# Antibody variants against the F subunit of an actinomycete vacuolar ATPase

The target is the F subunit of a vacuolar H+-transporting two-sector ATPase from Actinomycetes: MGRVAVIGERDLVTGWSLAGALVCPAEDPEQVRRAWRDLGPEVTVVILTAAADRSLGSGRVGRPLTVVIPE

The starting binder is an antibody Fv: VH: QVQLVQSGAEVKKPGSSVKVSCKASGYSFTTSMISWVRQAPGQGLEYLGIIAPLLDLTNYNEKFKGRVTITADKSTSTAYMELSSLRSEDTAVYYCARTIIGTRGMYNAMDVWGQGTMVTVSS VL: DVVMTQSPLSLPVTLGQPASISCRSSQSLVDGNGINQLYWFQQRPGQSPRRLIYKASNRDSGVPDRFSGSGSGTDFTLKISRVEAEDVGVYYCMQMIQWPITFGQGTKLEIK

Modelled complex:
Amino acid sequence: MGRVAVIGERDLVTGWSLAGALVCPAEDPEQVRRAWRDLGPEVTVVILTAAADRSLGSGRVGRPLTVVIPE
Amino acid sequence: QVQLVQSGAEVKKPGSSVKVSCKASGYSFTTSMISWVRQAPGQGLEYLGIIAPLLDLTNYNEKFKGRVTITADKSTSTAYMELSSLRSEDTAVYYCARTIIGTRGMYNAMDVWGQGTMVTVSS
Amino acid sequence: DVVMTQSPLSLPVTLGQPASISCRSSQSLVDGNGINQLYWFQQRPGQSPRRLIYKASNRDSGVPDRFSGSGSGTDFTLKISRVEAEDVGVYYCMQMIQWPITFGQGTKLEIK
């Protein structure tokens, strides 16, 4: 069973740990890209804030699957 | 206009199960988490667990793990809490409450509560 | 678990006088953003809890300005500058810094 991670602005993502997600705070594009690169292989789904999604752009192909938090 | 409306009161026998519903309206259900909290007569608040409907992620208070199941139906914007193997000490009012995950200031823990559902367990 | 301790548990107050409720946590409630994840709820007789204060000191919309929250880290206070009859009820603090979410025992405010 894979894990769910959440990448994005700390204030927006901190609460996801309450539901058991791996929270990866990232406040700017470089932090987002670093968090993305540092994901372990156990992570199968990544939840992204809108800003984190924009920071990663279209360069992510394949896995993990992503879900964007609606604004 | 944001509302959480819960199902009606229930009277149950020991050993049975109860399933309480919590229908959300007036906001986007998948941008929230739904918490379940209970209150025995004359007692304080006790946290049961939480669901994030976006991906059906749940977390449970260990005290209730194995007896409580929290689910959500995104198509009806409804969360459910089921408590099994009921005992008389499970007699309580059960509440749902939401936490919005969003922009700063919208991460507001348990800002809207349901009206509560009385569950009475008696032989 | 983070233990939340309220005092007093029973608070009889003369109408129009101030009231103060303390909440202490067994560990810091400051999150990675420097924000205190401490919340205050009011439960009037026969009603659902209602949030009054979020993130230690922010009053919810529609909450009278006689209510204020203060404190940081492990020590927090809810104050009512002039108690009114409608303030009767039980007040709870709650932390949301780590699982499981925990409440204080509650403070029952009564008019004497």

Numbering is sequential along each chain rather than by an antibody scheme. Binder residues carry VH or VL, and unprefixed residues belong to the target.

The site is largely hydrophobic. A target helix presents G15, W16, L18 and A19, with R10 at its polar end, and neighboring strands contribute V4, I47 and V67. VH covers the helix and strands, while VL reaches R10 and L18. All structures and effects on binding are computed, and none has been checked by experiment.

## CDR-L3 and CDR-H3 along the helix

The first variant, VL W99S, replaces a CDR-L3 tryptophan that only grazes target L18. It is predicted to improve affinity over the starting design. The serine is just as peripheral, and VL I101 loses its packing on L18, but VH R104 gains salt bridges to target E9 and D11 and packs on L12. Removing a bulky, little-used ring may let the Fv settle differently along the helix. This variant becomes the current lead.

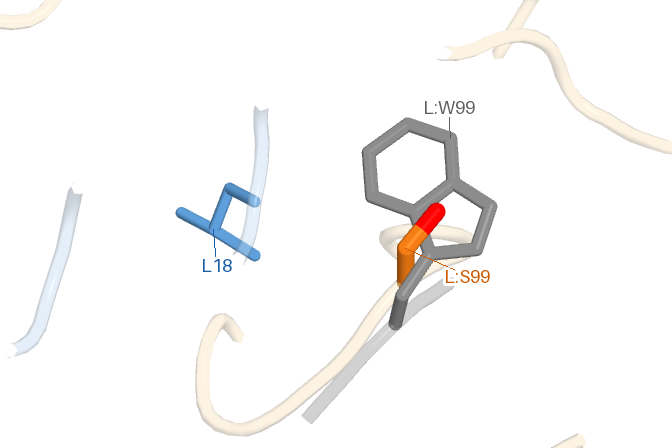
VL W99S beside target L18, with the old side chain in gray, the new one in orange and the target in blue. Each close-up shows one of several predicted models, with close polar atoms joined by dashes; the description keeps to bonds found in a majority of the models.

VH G102D puts an aspartate in place of a CDR-H3 glycine that lightly brushes target L12. Following this mutation, the target is expected to be bound far more weakly than by the current lead. The aspartate finds no stable partner, VH R104 loses D11 and L12, and VH N59 loses its hydrogen bond to the L18 backbone, although VL N33 gains one to R10. The loop may depend on the small size or backbone freedom of glycine.

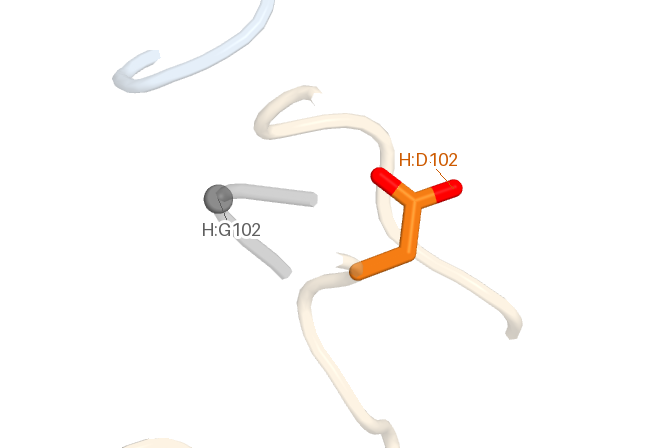
VH G102D, with the previous binder superimposed on the new pose.

VH Y107Q exchanges a CDR-H3 tyrosine resting on target G15 for glutamine. Compared with the current lead, it is predicted to preserve affinity. The glutamine makes no lasting contact, and VL N33 loses a hydrogen bond to the R10 backbone, which suggests that neither interaction is essential here. The lead keeps its tyrosine.

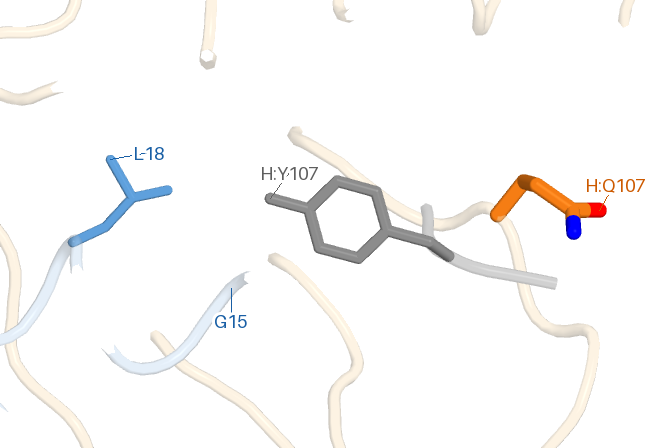
VH Y107Q with target G15 and L18.

## CDR-H1 and CDR-L1 on the helix

The next variant pairs VH M33L, at a methionine lying against target W16 and A19, with VL G32D, at a glycine marginally in contact with R10. The pair likely makes the binder neither tighter nor looser than the current lead. The leucine packs on L18 instead, and the aspartate stays at the fringe of R10 without forming a salt bridge. New packing by VH M106 on D11 and VH Y107 on T14 may offset contacts lost by VH N59 and VH R104. Neither mutation is kept.

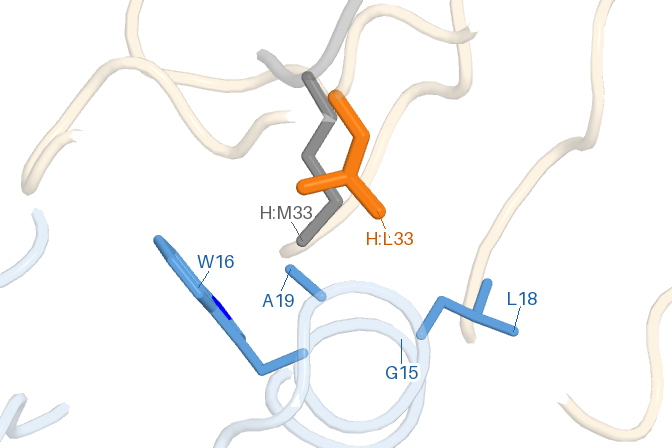
VH M33L with target G15, W16, L18 and A19.

## CDR-H2 against the strands

VH L55V shortens a CDR-H2 leucine that contacts target V4 and I47. In the modeled complex, this variant binds more favorably than the current lead. The valine retains I47 and trades V4 for V67. A compact, beta-branched side chain appears to fit this aliphatic surface better, and the mutation is carried forward.

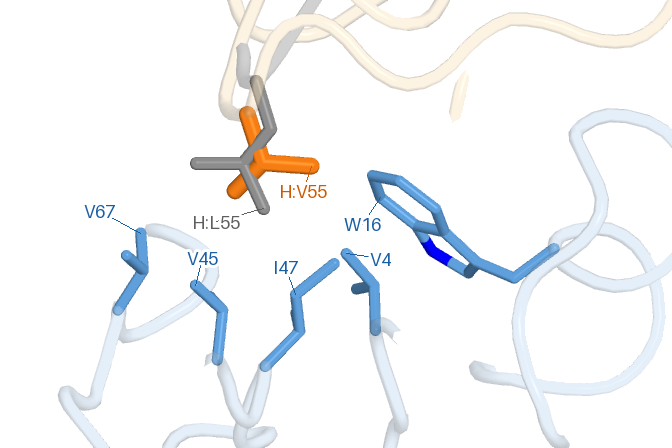
VH L55V with target V4, W16, V45, I47 and V67.

VH V55Y replaces that valine, seated on I47 and V67, while VL N33W replaces a CDR-L1 asparagine that lies against target R10 and D11 and hydrogen-bonds to T14. For predicted binding, the combination is strongly detrimental. The tyrosine reaches V4, V45 and V67 but leaves I47, and the tryptophan keeps only R10. VH N59 loses its bond to the L18 backbone, though VH L54 gains I69 and P70. Either large ring may shift the Fv out of register, and their effects cannot be separated. The lead is unchanged.

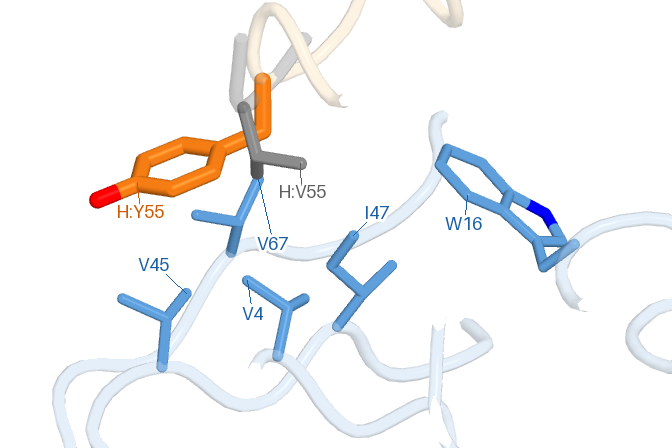
VH V55Y with target V4, W16, V45, I47 and V67.

## Loop positions near D11 and L18

VH M106G removes a CDR-H3 methionine side chain that has no persistent contact with the target. The mutation improves predicted affinity over the current lead. The glycine only skims D11, but VH Y107 now packs on T14, and VL S99 hydrogen-bonds to the L18 backbone. The benefit is probably indirect, with a smaller, more flexible residue letting other positions approach the helix. It joins the lead.

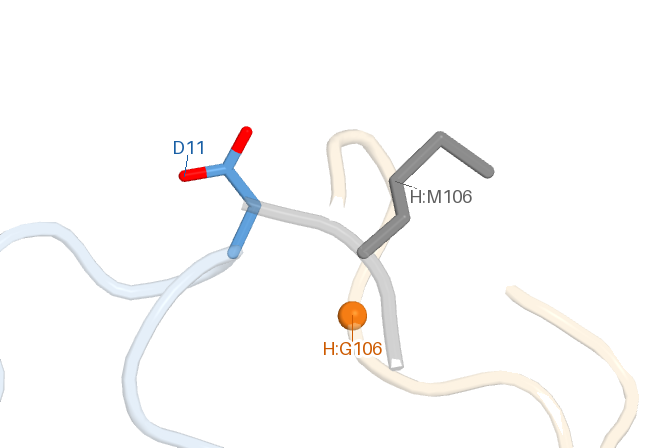
VH M106G near target D11.

VL I97T makes a CDR-L3 position more polar, replacing an isoleucine that scarcely reaches target L18. After this change, the target is expected to be bound about as well as by the current lead. The threonine is equally marginal and no other contacts change, consistent with a side chain that contributes little to the interface. It is not adopted.

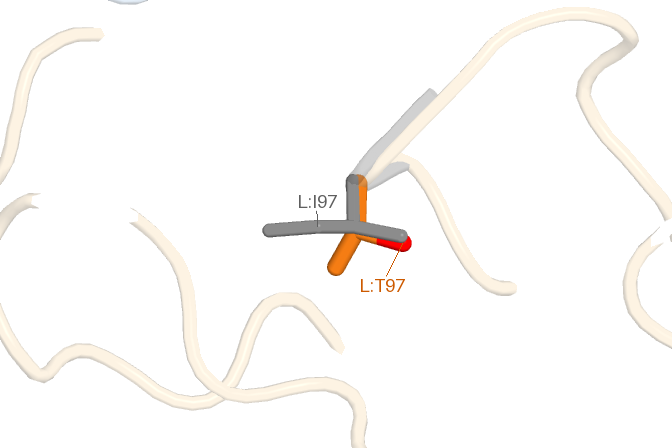
Close-up of VL I97T.

## CDR-H2 and CDR-L3 around W16 and L18

VH I50E introduces glutamate where a CDR-H2 isoleucine packs on target L18 and A19. Relative to the current lead, it is predicted to reduce affinity sharply. The glutamate hardly engages either residue, and the hydrogen bonds from VL N33 to T14 and from VL S99 to L18 disappear. The likely cost is that a carboxylate must shed water beside nonpolar side chains that offer no compensating charge. Isoleucine stays.

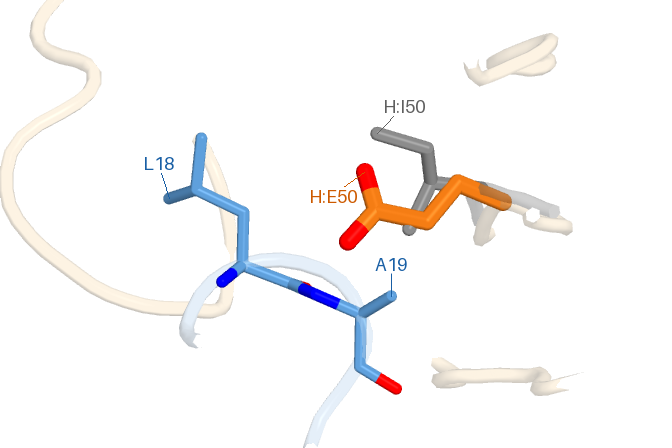
VH I50E with target L18 and A19.

VH L54P alters a CDR-H2 leucine that spans target W16 on the helix and V67 and I69 on a strand. It likely makes the Fv a looser binder than the current lead. The proline holds only W16, which VH V55 now also touches. Proline probably lacks the reach to bridge helix and strand, and it may also constrain the loop. The leucine is retained.

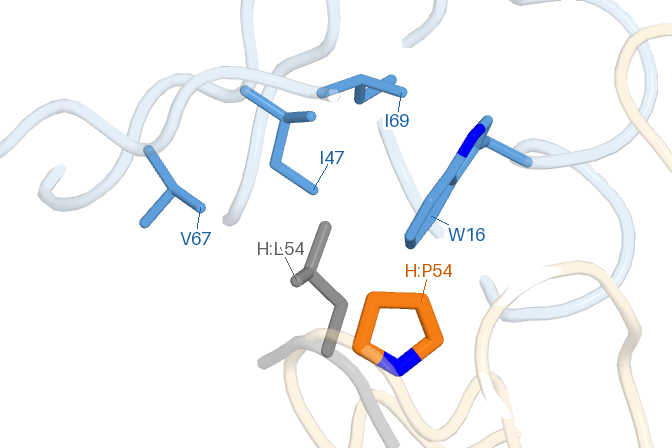
VH L54P with target W16, I47, V67 and I69.

VL M96I swaps a CDR-L3 methionine lying against target L18 for a branched hydrophobic residue. In the model, this variant binds about as favorably as the current lead. The isoleucine still packs on L18. VH T31 gains P70 and VH I101 gains G15, perhaps balancing the loss of the hydrogen bonds from VL N33 to T14 and from VL S99 to L18. The mutation is not carried forward.

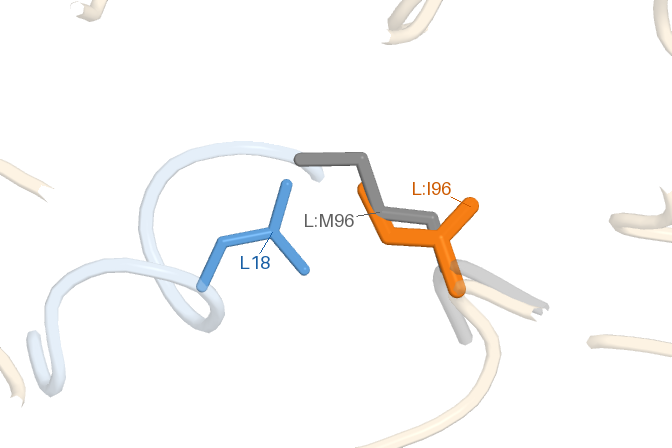
VL M96I beside target L18.

## CDR-H3 near D11 and L12

VH G102D is tested again, now in a lead that includes VH L55V and VH M106G, where the glycine still just brushes target L12. As far as computed binding goes, it is highly detrimental. The aspartate sits at the edge of D11, and the VL hydrogen bonds to T14 and L18 are lost, despite new packing by VH T31 on P70 and VH T103 on L12. Repulsion from D11 could contribute, but a large penalty in both backgrounds, with different contacts lost, suggests that aspartate disturbs the shape of the loop. Glycine remains.

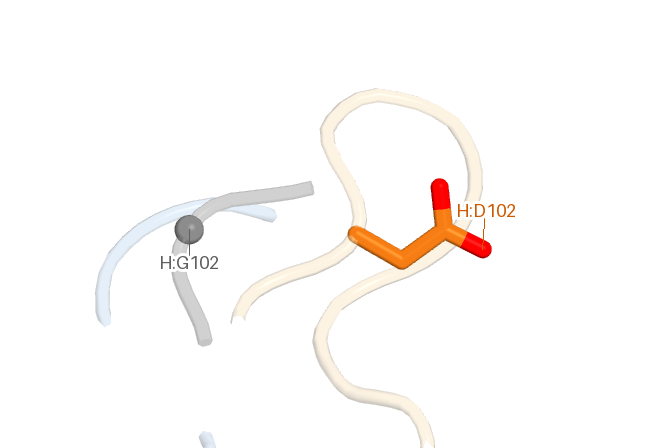
VH G102D in this later background, with the previous binder overlaid on the new pose.

## CDR-H2 at the end of the helix

VH L57I changes the branching of a side chain in contact with target V4, A19 and A21. It leaves predicted affinity essentially as it is. The isoleucine keeps the same partners, although VH V55 loses V67. This patch seems to accept either aliphatic isomer, and the lead keeps leucine.

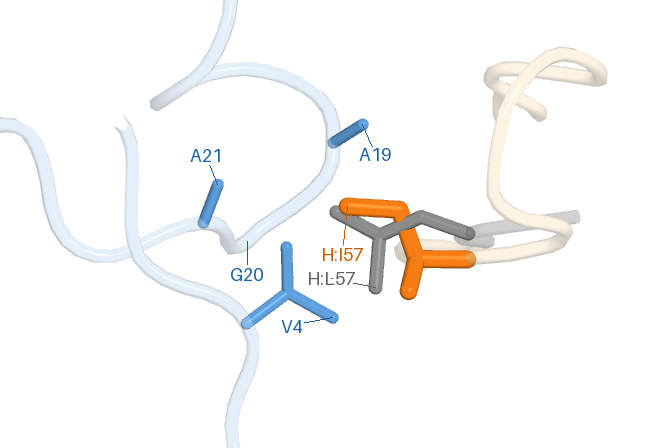
VH L57I with target V4, A19, G20 and A21.

VH N59I replaces an asparagine that packs on target A19 in the current lead. With this mutation, the target is expected to be bound less well. The isoleucine contacts both A19 and G20, and VH I101 gains G15, so the contacts do not explain the decline. One possibility is that the position needs a polar amide, since asparagine hydrogen-bonds to the L18 backbone in several other models and an isoleucine side chain cannot. The variant is set aside.

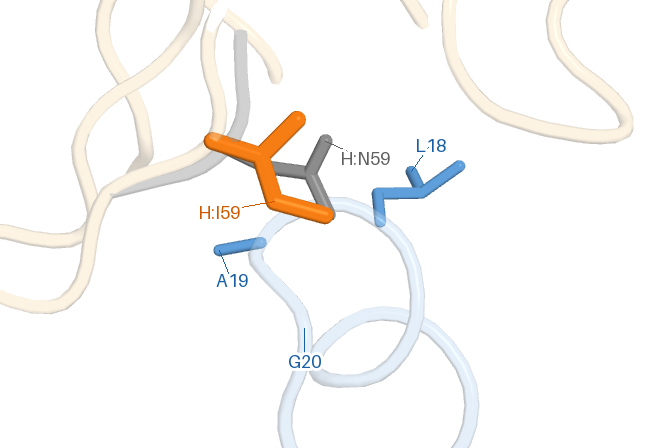
VH N59I with target L18, A19 and G20.

## Positions facing P70 and L18

VH T31Y enlarges a CDR-H1 threonine that has no stable target contact, and the accompanying VL M96A trims the methionine that packs on L18. Compared with the current lead, the pair is predicted to enhance affinity. The tyrosine packs on target P70, while the alanine largely withdraws from L18. VH L54 gains I47, VH I101 gains G15, and VL N33 loses its bond to T14. Aromatic rings often stack well on proline, which offers a plausible explanation, but neither mutation is tested alone. Both enter the lead.

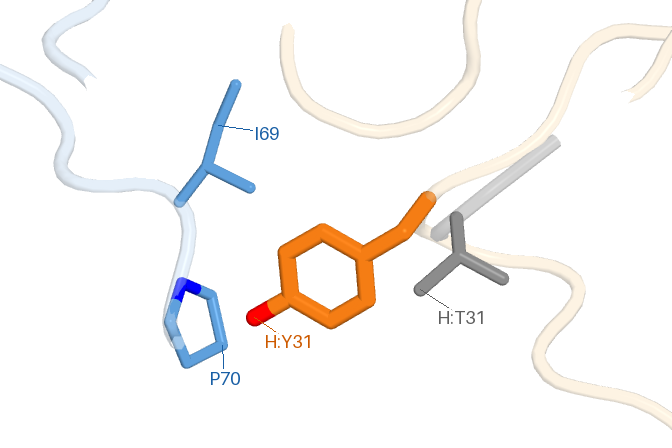
VH T31Y with target I69 and P70.

## The polar end of the helix

VL N33S shortens the asparagine that now packs on target R10 and D11 and hydrogen-bonds to D11. The resulting binder is likely neither tighter nor looser than the current lead. The serine makes only glancing contact with both residues. Polar interactions at this edge may be worth little more than the interactions with water that replace them. The lead keeps asparagine.

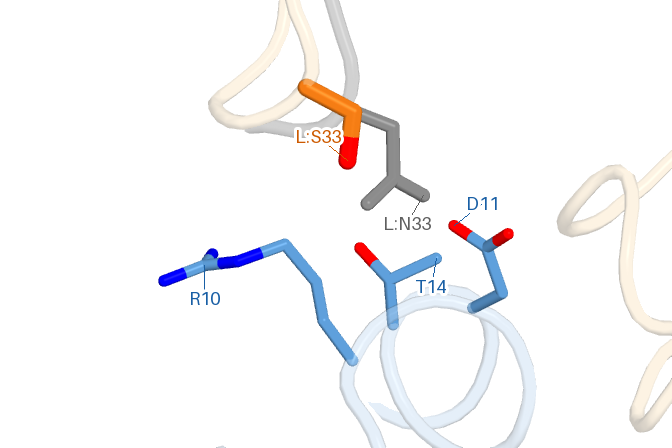
VL N33S with target R10, D11 and T14.

VH T103Y replaces a CDR-H3 threonine on the margin of target D11 and L12. In the computed complex, the variant binds about as favorably as the current lead. The tyrosine engages these residues no more closely, so its added bulk probably lies outside the interface. It is not adopted.

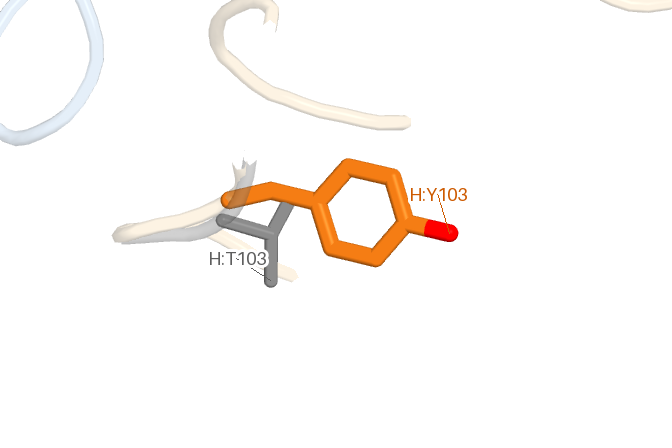
Close-up of VH T103Y.

## The overall interface

The best design of the series carries VH T31Y, VH L55V, VH M106G, VL M96A and VL W99S. It is predicted to bind far better than the starting design, and its interface is modeled with confidence.

Its sequence is: VH: QVQLVQSGAEVKKPGSSVKVSCKASGYSFTYSMISWVRQAPGQGLEYLGIIAPLVDLTNYNEKFKGRVTITADKSTSTAYMELSSLRSEDTAVYYCARTIIGTRGGYNAMDVWGQGTMVTVSS VL: DVVMTQSPLSLPVTLGQPASISCRSSQSLVDGNGINQLYWFQQRPGQSPRRLIYKASNRDSGVPDRFSGSGSGTDFTLKISRVEAEDVGVYYCMQAIQSPITFGQGTKLEIK

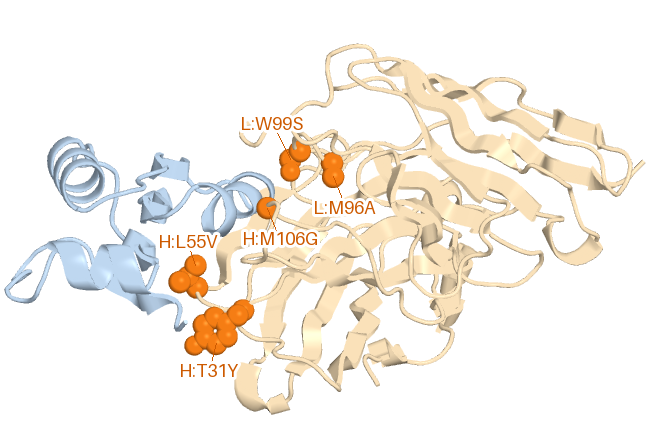
The whole final complex, with the target in pale blue, the binder in pale orange and the side chains that differ from the start as orange spheres.

The predictions favor a hydrophobic CDR-H2 that spans the target's helix and strands. This means isoleucine at VH 50 against L18 and A19, leucine at VH 54 bridging W16 to I47 and V67, a compact valine at VH 55, and leucine or isoleucine at VH 57 over V4, A19 and A21. Beside this core they favor small polar residues, VH N59 and VL S99, that can hydrogen-bond to the L18 backbone. In CDR-H3, glycine is preferred to the alternatives tested at VH 102 and VH 106. Tyrosine at VH 31, facing P70, is favored in combination with alanine at VL 96.

The single substitutions tried at VH 103, VH 107, VL 33 and VL 97 make little predicted difference. The models argue against acidic residues at VH 50 or VH 102, proline at VH 54, isoleucine at VH 59, and large aromatic residues placed together at VH 55 and VL 33.